The target is a DsrE family protein from the Terrabacteria group, possibly just one domain of it.

Target sequence: MNKNELNVLWTNGDPITSEHFLLLYTINAQKRGWFDQVNIIVWGSPAKLIIENKRIQELVKEAMAIGVNVSGCLHCAQELGVDKELEAMGIKLEYKGIPLTELIKGDHKLITI

Starting antibody Fv, with heavy (HC) and light (LC) chains each numbered sequentially: VH: QVQLQQSGAELVRPGTSVKISCKASGYNVDQLRIGWVKQRPGHGLEWIGDIFPPIGDTNYNEKFKGKATLTADTSSSTAYMQLSSLTSEDSAVYFCATHGAGFRYWGQGTTLTVSS VL: DIQMTQSSSSFSVSLGDRTTITCKASEDLDDIVAWFQQKPGNAPRLLISGGSNLATGVPSRFSGSGSGKDYTLSITSLQTEDVATYYCQQRIKLPYTFGGGTKLEIK

Predicted structure:
């Protein structure tokens, strides 16, 4: 695993925090080389936020265009009815229980917003 | 961790097309945006464009629109660049590189020679 | 398009010396600048991102500085393996653009 990799678990559905902290920070961290790779894991209400909020969607697309990896929880996206829309954006959806547990137990940099 | 392997050197005639491949291997390579760079002696490095393979999303340098076409095959983890209507100005070394890792990983380069 | 100018096309330097390579942009880059090393027959190698952030595995004798439109790559205690061509790159907006390159040679 790359030790200069940042993992961000995105659970906060508030558009202000999502835009002005999570997306602002991750975009700059990738652009400026603060980390070799920034990964965002979408879990819960942010899956719906991405589809329903045009500004958040634009920022997610900007992040992906500069190389931020964005993935999400398949189960949550299906329950919220947004799995097809997220996949159409190129967001990989998978069961995240085991991958998240491995991040927590391993020597990884993980923050939750 | 990530390796990019490009197709071999090409010697072609003017007016033809060529397709250069870039095969990615390693962790999570299907989620990496792949960029392409042209290098001619005396002209340095020129960014051509990029592609995000899962959905085929592309960006092009306007200078290369109509010249270069970027595609990808996610099943083989391979990105492609087709160069059309070749002229001597297209003779160069072409590199693929990972956009998503800040251009950290590069292919070995493919030399294209356009000769009459 | 943002023009990136490296004013010197080549330097001749002695082993062990300190040298600097400069890069000037046509617009403010807000430090979103990278530096690459390239040896003949090889692909470019990432040295510096974000103006000053040393890439993993790059020797600490390399450093980057600058702001706004003016950026500098410094190499202290020059070694034989540092003989190469060096390029700056802006990443603030598309199309990404590179400087013309600066070749270091041994006296």
């Amino acid at each position: 695993m790359n030790k200069n990799e940042l993992n961000v678990l995105w659970t906060n559905g508030d558009p202000i925090t999502s835009e002005h902290f999570l997306l602002l920070y991750t975009i700059n961290a990738q652009k400026r080389g603060w980390f070799d790779q920034v990964n965002i894991i979408v879990w819960g209400s942010p899956a719906k936020l991405i589809i329903e909020n045009k500004r958040i969607q634009e920022l997610v697309k900007e992040a992906m265009a500069i190389g931020v990896n964005v993935s999400g929880c398949l189960h949550c996206a299906q329950e919220l009815g947004v799995d097809k829309e997220l996949e159409a954006m190129g967001i990989k959806l998978e069961y995240k229980g085991i991958p998240l547990t491995e991040l927590i137990k391993g020597d990884h940099k993980l923050i939750t917003i | 961790q990530v390796q990019l392997q490009q197709s071999g050197a090409e010697l072609v005639r003017p007016g033809t097309s060529v397709k250069i491949s870039c095969k990615a291997s390693g962790y999570n390579v299907d989620q990496l945006r792949i960029g392409w760079v042209k290098q001619r002696p005396g002209h340095g490095l020129e960014w051509i464009g990029d592609i995000f393979p899962p959905i085929g999303d592309t960006n092009y340098n306007e200078k290369f629109k109509g010249k270069a076409t970027l595609t990808a095959d996610t099943s083989s983890s391979t990105a492609y660049m087709q160069l059309s209507s070749l002229t001597s100005e297209d003779s160069a070394v072409y590199f693929c590189a990972t956009h998503g890792a800040g251009f950290r990983y590069w292919g070995q380069g493919t030399t294209l020679t356009v000769s009459s | 398009d943002i023009q990136m100018t490296q004013s010197s096309s080549s330097f001749s330097v002695s082993l062990g010396d300190r040298t600097t390579i400069t890069c000037k942009a046509s617009e403010d880059l807000d430090d979103i600048v990278a530096w690459f090393q390239q040896k003949p027959g090889n692909a470019p190698r990432l040295l510096i991102s974000g103006g000053s952030n040393l890439a993993t595995g790059v020797p600490s004798r390399f450093s980057g500085s600058g702001s706004g439109k003016d950026y500098t790559l410094s190499i202290t205690s020059l070694q034989t393996e540092d003989v190469a061509t060096y390029y700056c790159q802006q990443r603030i907006k598309l199309p990404y653009t590179f400087g013309g390159g600066t070749k270091l040679e041994i006296k």

All structures and binding effects here are computed predictions, not measurements.

## Candidate 1: HC L32F

HC L32, in CDR-H1, only grazes target Q37. Is predicted binding after L32F up, down or flat?

Result: Flat, so the starting design remains the running best. The ring also just grazes Q37, while HC Q31 loses its packing on target K92.

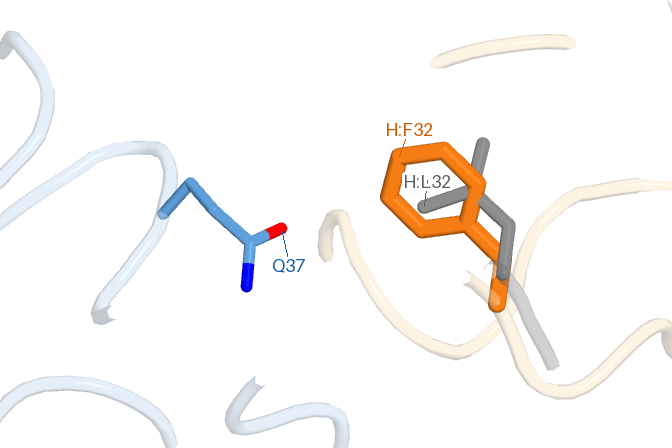
HC L32F near target Q37, with the old side chain gray, the new one orange and target residues blue. Only one of the repeated predictions is pictured each time, with dashes for its possible hydrogen bonds; some don't hold up in repeat predictions, and the text doesn't count them.

## Candidate 2: HC I55Y

HC I55, in CDR-H2, rests against target M89 and G90. Would I55Y be expected to help or hurt the interaction?

Result: Hurt, badly. No reliable pose emerges, so the cause is uncertain, but tyrosine may be too large here.

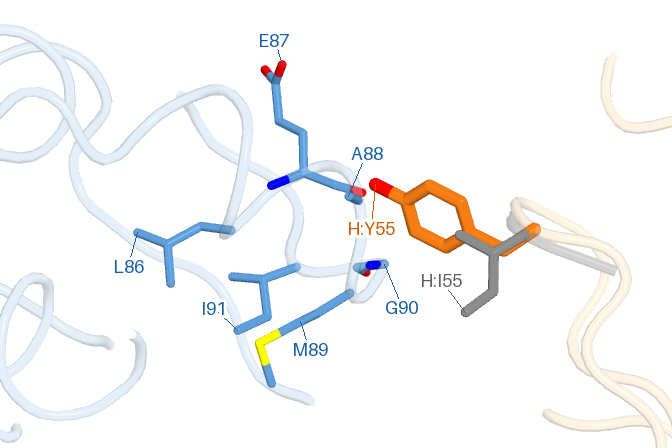
HC I55Y laid onto the earlier pose, beside target M89 and G90.

## Candidate 3: LC G50W

LC G50, in CDR-L2, forms a backbone-to-backbone hydrogen bond with target R32. Is the G50W variant predicted to bind worse?

Result: Yes, far worse, and its placement is uncertain. Such a close backbone approach probably leaves no room for tryptophan.

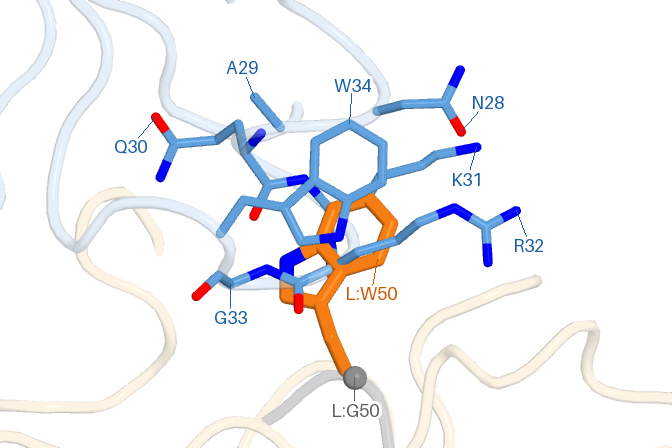
LC G50W laid onto the earlier pose, near target K31, R32 and G33.

## Candidate 4: HC G100L

The backbone of HC G100, in CDR-H3, hydrogen-bonds to target Q30. How should G100L rank against the running best in predicted binding?

Result: Level with it, so the swap is dropped. Leucine lies against target Q37, and HC A101 gains packing and a backbone hydrogen bond with target D36. These gains may merely offset the lost Q30 bond.

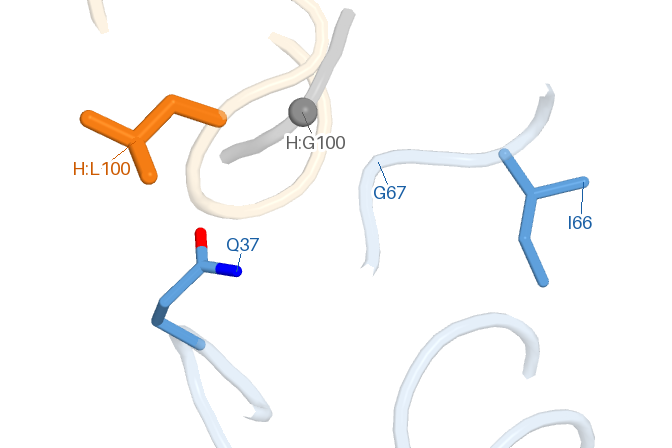
HC G100L with target Q37, I66 and G67.

## Candidate 5: LC S49D

LC S49, a framework residue, brushes target R32 and G33. Does S49D send modelled binding up, down or neither?

Result: Neither. Aspartate settles against G33 but forms no salt bridge with R32, which may be why its charge brings no benefit.

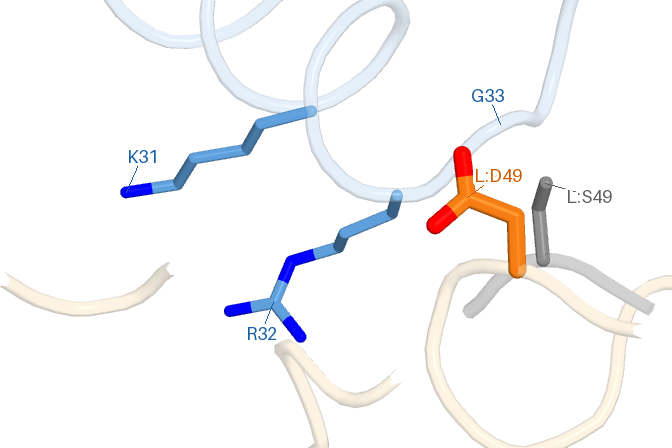
LC S49D beside target K31, R32 and G33.

## Candidate 6: LC D30Q

LC D30, in CDR-L1, holds target R32 through a salt bridge and a hydrogen bond from its own backbone. Is D30Q predicted to help or hurt?

Result: Hurt, and the model finds no dependable pose. Neutral glutamine cannot form the salt bridge, the likely reason for the drop.

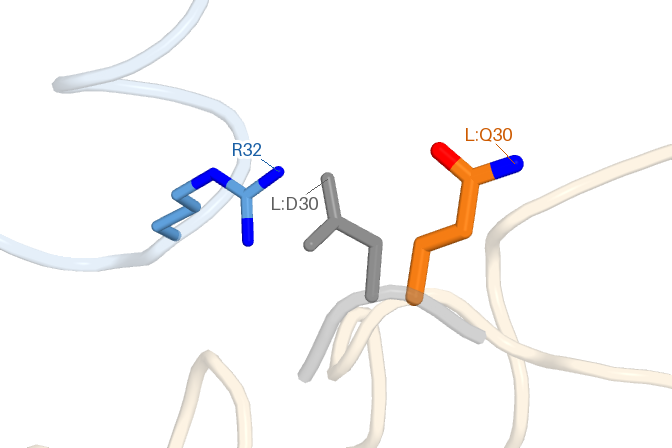
LC D30Q beside target R32.

## Candidate 7: LC S49G

LC S49 makes only light contact with target R32 and G33. Is the S49G variant expected to bind worse?

Result: No, about equally. Glycine skims target K31, R32 and G33. With serine, aspartate and glycine all comparable, this side chain seems to contribute little.

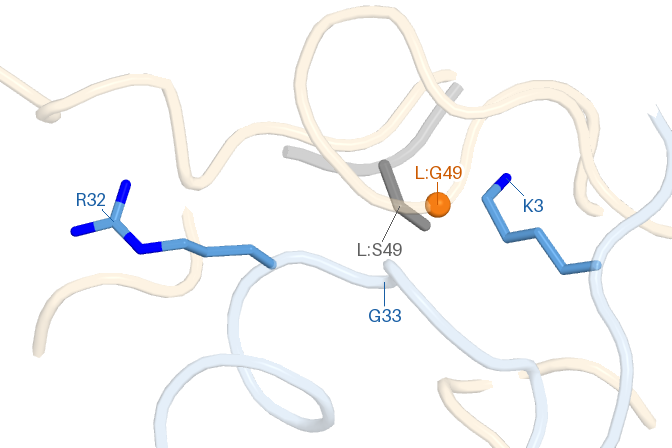
LC S49G with target R32 and G33.

## Candidate 8: HC Q31L

HC Q31, in CDR-H1, leans on target K92. Where should Q31L rank against the running best in computed binding?

Result: Level with it. Leucine leans on target N69 instead, apparently trading one contact for another of similar worth.

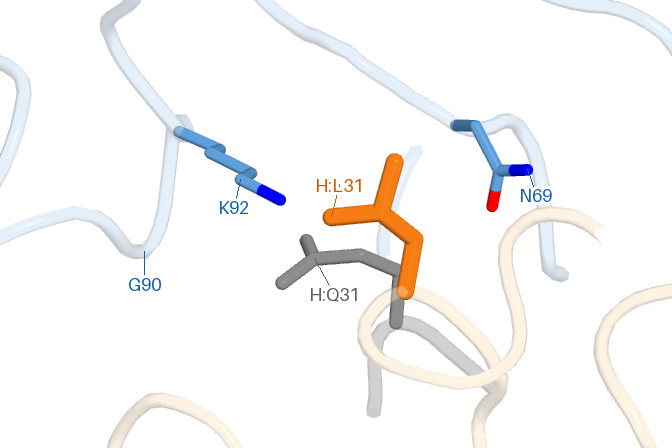
HC Q31L with target N69, G90 and K92.

## Candidate 9: LC D30W

LC D30 pairs its negative charge with target R32. Is predicted binding after D30W up, down or flat?

Result: Far down, with no trustworthy pose. Like glutamine, tryptophan removes the charge, and its bulk may explain the larger loss.

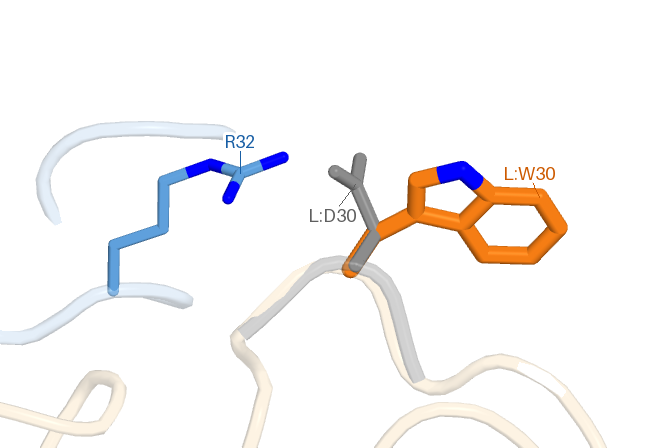
LC D30W laid onto the earlier pose, beside target R32.

## Candidate 10: HC F52T

HC F52, in CDR-H2, sits against target M64 and G90. Would F52T help or hurt the modelled interaction?

Result: Hurt, severely, leaving the pose in doubt. Small, polar threonine probably cannot cover the surface that the ring does.

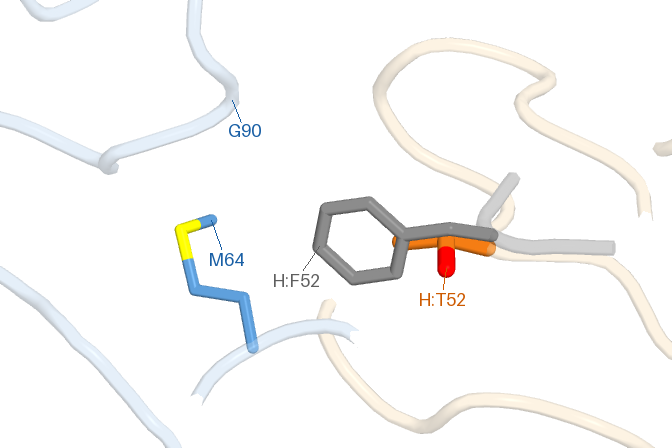
HC F52T with target M64 and G90.

## Candidate 11: HC G100N

HC G100 reaches target Q30 through its backbone alone. Is the G100N variant predicted to bind worse?

Result: No, better, and it becomes the running best. Asparagine hydrogen-bonds to target N69 and to the backbone of target G67, which it also rests against. HC R33 gains a hydrogen bond to the target M64 backbone, and the HC A101 backbone gains one to target Q37. Since leucine brought no improvement, the amide's hydrogen bonding probably matters more than filling space.

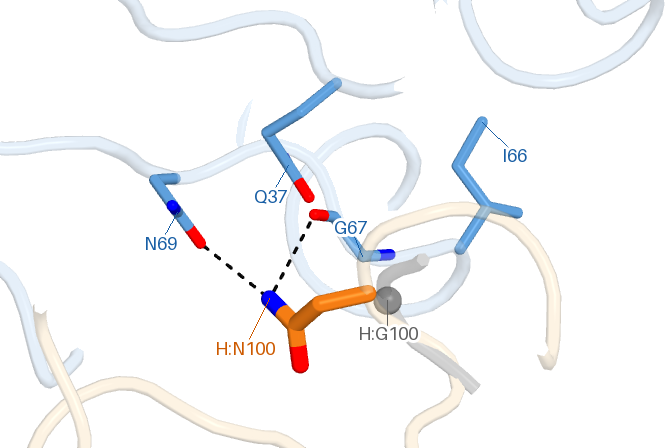
HC G100N with target Q37, I66, G67 and N69.

## Candidate 12: HC H99L

HC H99, in CDR-H3, grazes target A65, I66 and G67. How should H99L rank against the running best in predicted binding?

Result: Above it, so the swap joins HC G100N. Leucine makes the same faint contacts, plus one with target Q30, which hardly explains the gain. A nonpolar side chain may simply suit the surroundings of A65 and I66.

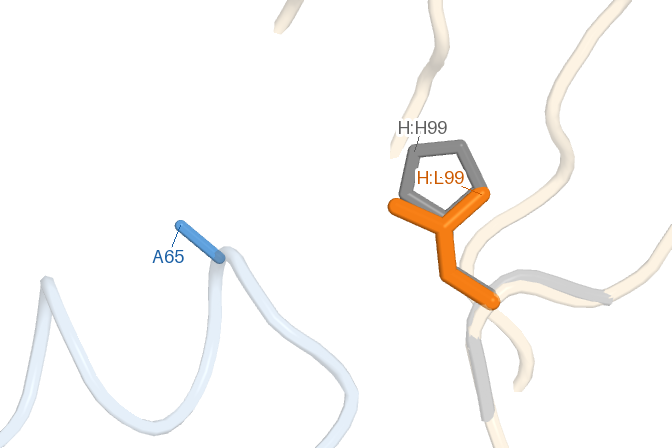
HC H99L near target A65.

## Candidate 13: LC A55R

LC A55, in CDR-L2, scarcely reaches target D36. Is computed binding after A55R up, down or flat?

Result: Up, and the swap is carried forward. Arginine forms a salt bridge with D36, hydrogen-bonds to the backbones of target G33 and F35, and lies against G33. Its length and positive charge seem well matched to this loop's acid and backbone carbonyls.

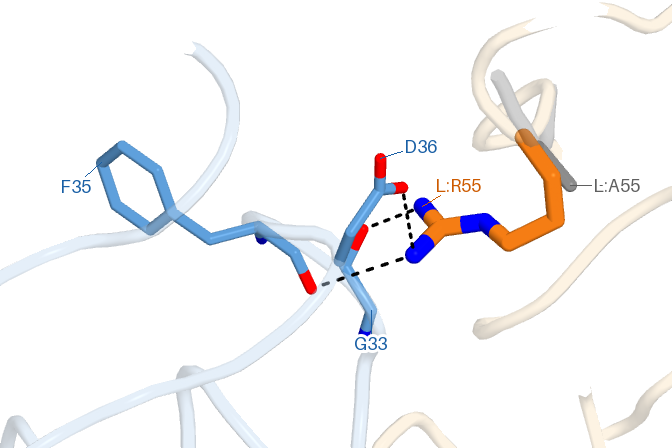
LC A55R with target G33, F35 and D36.

## Candidate 14: LC R91Y

LC R91, in CDR-L3, has no lasting contact with the target. Would R91Y be expected to help or hurt?

Result: Help, giving a new running best. Tyrosine rests on target K31 and hydrogen-bonds to its backbone. Removing a positive charge near target K31 and R32 may also contribute.

The heavy chain's contacts shift too. HC N28 gains a hydrogen bond to target N69, and HC N100 bonds to target Q30 and Q37 while giving up the G67 backbone. HC R33 loses its bond to target M64 and its packing on target A65.

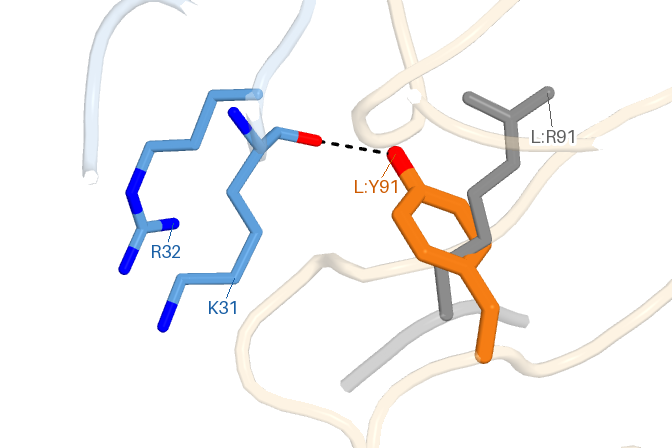
LC R91Y with target K31 and R32.

## Candidate 15: HC A101G

HC A101, in CDR-H3, now sits against target K31. Is the A101G variant predicted to bind worse?

Result: No, about equally, and alanine stays. Glycine only brushes target Q30 and I66, and HC N100 loses its bond to Q30. Neither lost contact appears essential.

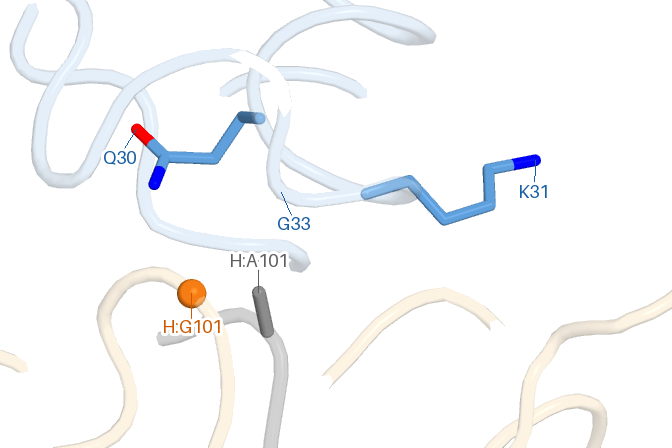
HC A101G with target Q30, K31 and G33.

## Candidate 16: HC I55G

In the running best, HC I55 rests on target M89. Where should I55G rank in predicted binding?

Result: Below the running best. Glycine keeps no stable target contact, HC F52 leaves target G90, and HC Q31 leaves target K92. New contacts to G90, a hydrogen bond from HC Q31 and packing from HC P54, apparently fail to compensate. Since tyrosine also fared poorly, a medium-sized nonpolar side chain seems to fit best.

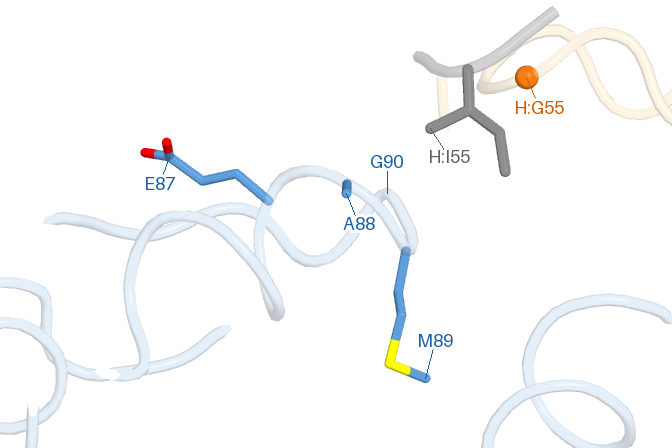
HC I55G with target E87, A88, M89 and G90.

## What does this target want from a binder?

The best design overall is candidate 14, carrying HC H99L/G100N and LC A55R/R91Y. It has a confidently modelled interface and is predicted to bind far better than the starting design.

Final sequence: VH: QVQLQQSGAELVRPGTSVKISCKASGYNVDQLRIGWVKQRPGHGLEWIGDIFPPIGDTNYNEKFKGKATLTADTSSSTAYMQLSSLTSEDSAVYFCATLNAGFRYWGQGTTLTVSS VL: DIQMTQSSSSFSVSLGDRTTITCKASEDLDDIVAWFQQKPGNAPRLLISGGSNLRTGVPSRFSGSGSGKDYTLSITSLQTEDVATYYCQQYIKLPYTFGGGTKLEIK

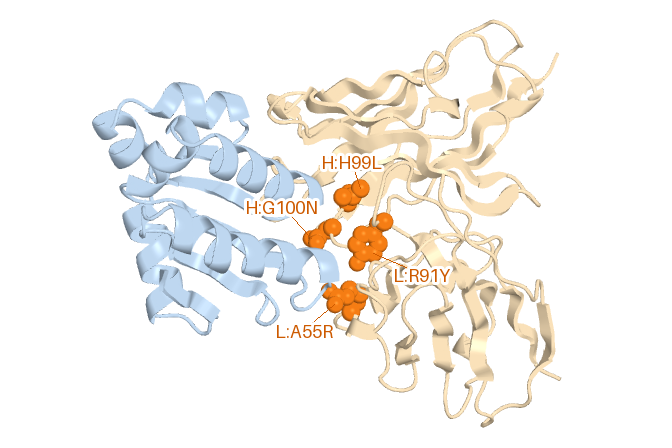
The final complex, with the target pale blue, the binder pale orange and the side chains changed from the start as orange spheres.

Along the target's Q30 to Q37 stretch, the predictions favor complementary charges and hydrogen bonds to the backbone. Target R32 calls for the acid at LC D30, with glycine kept at LC 50. Target D36 pairs with LC R55 and HC R104, and target K31 takes the ring and hydroxyl of LC Y91.

In CDR-H3, the predictions favor a small amide at HC 100, among target Q30, D36 and Q37, and leucine over histidine at HC 99. Target M64, M89 and G90 appear to want nonpolar cover, from an aromatic ring at HC 52 and isoleucine at HC 55.

The swaps tried at HC 31, HC 32, HC 101 and LC 49 make little predicted difference. The changes to avoid are removing the charge at LC 30, crowding LC 50, shrinking HC 52, and making HC 55 much larger or smaller.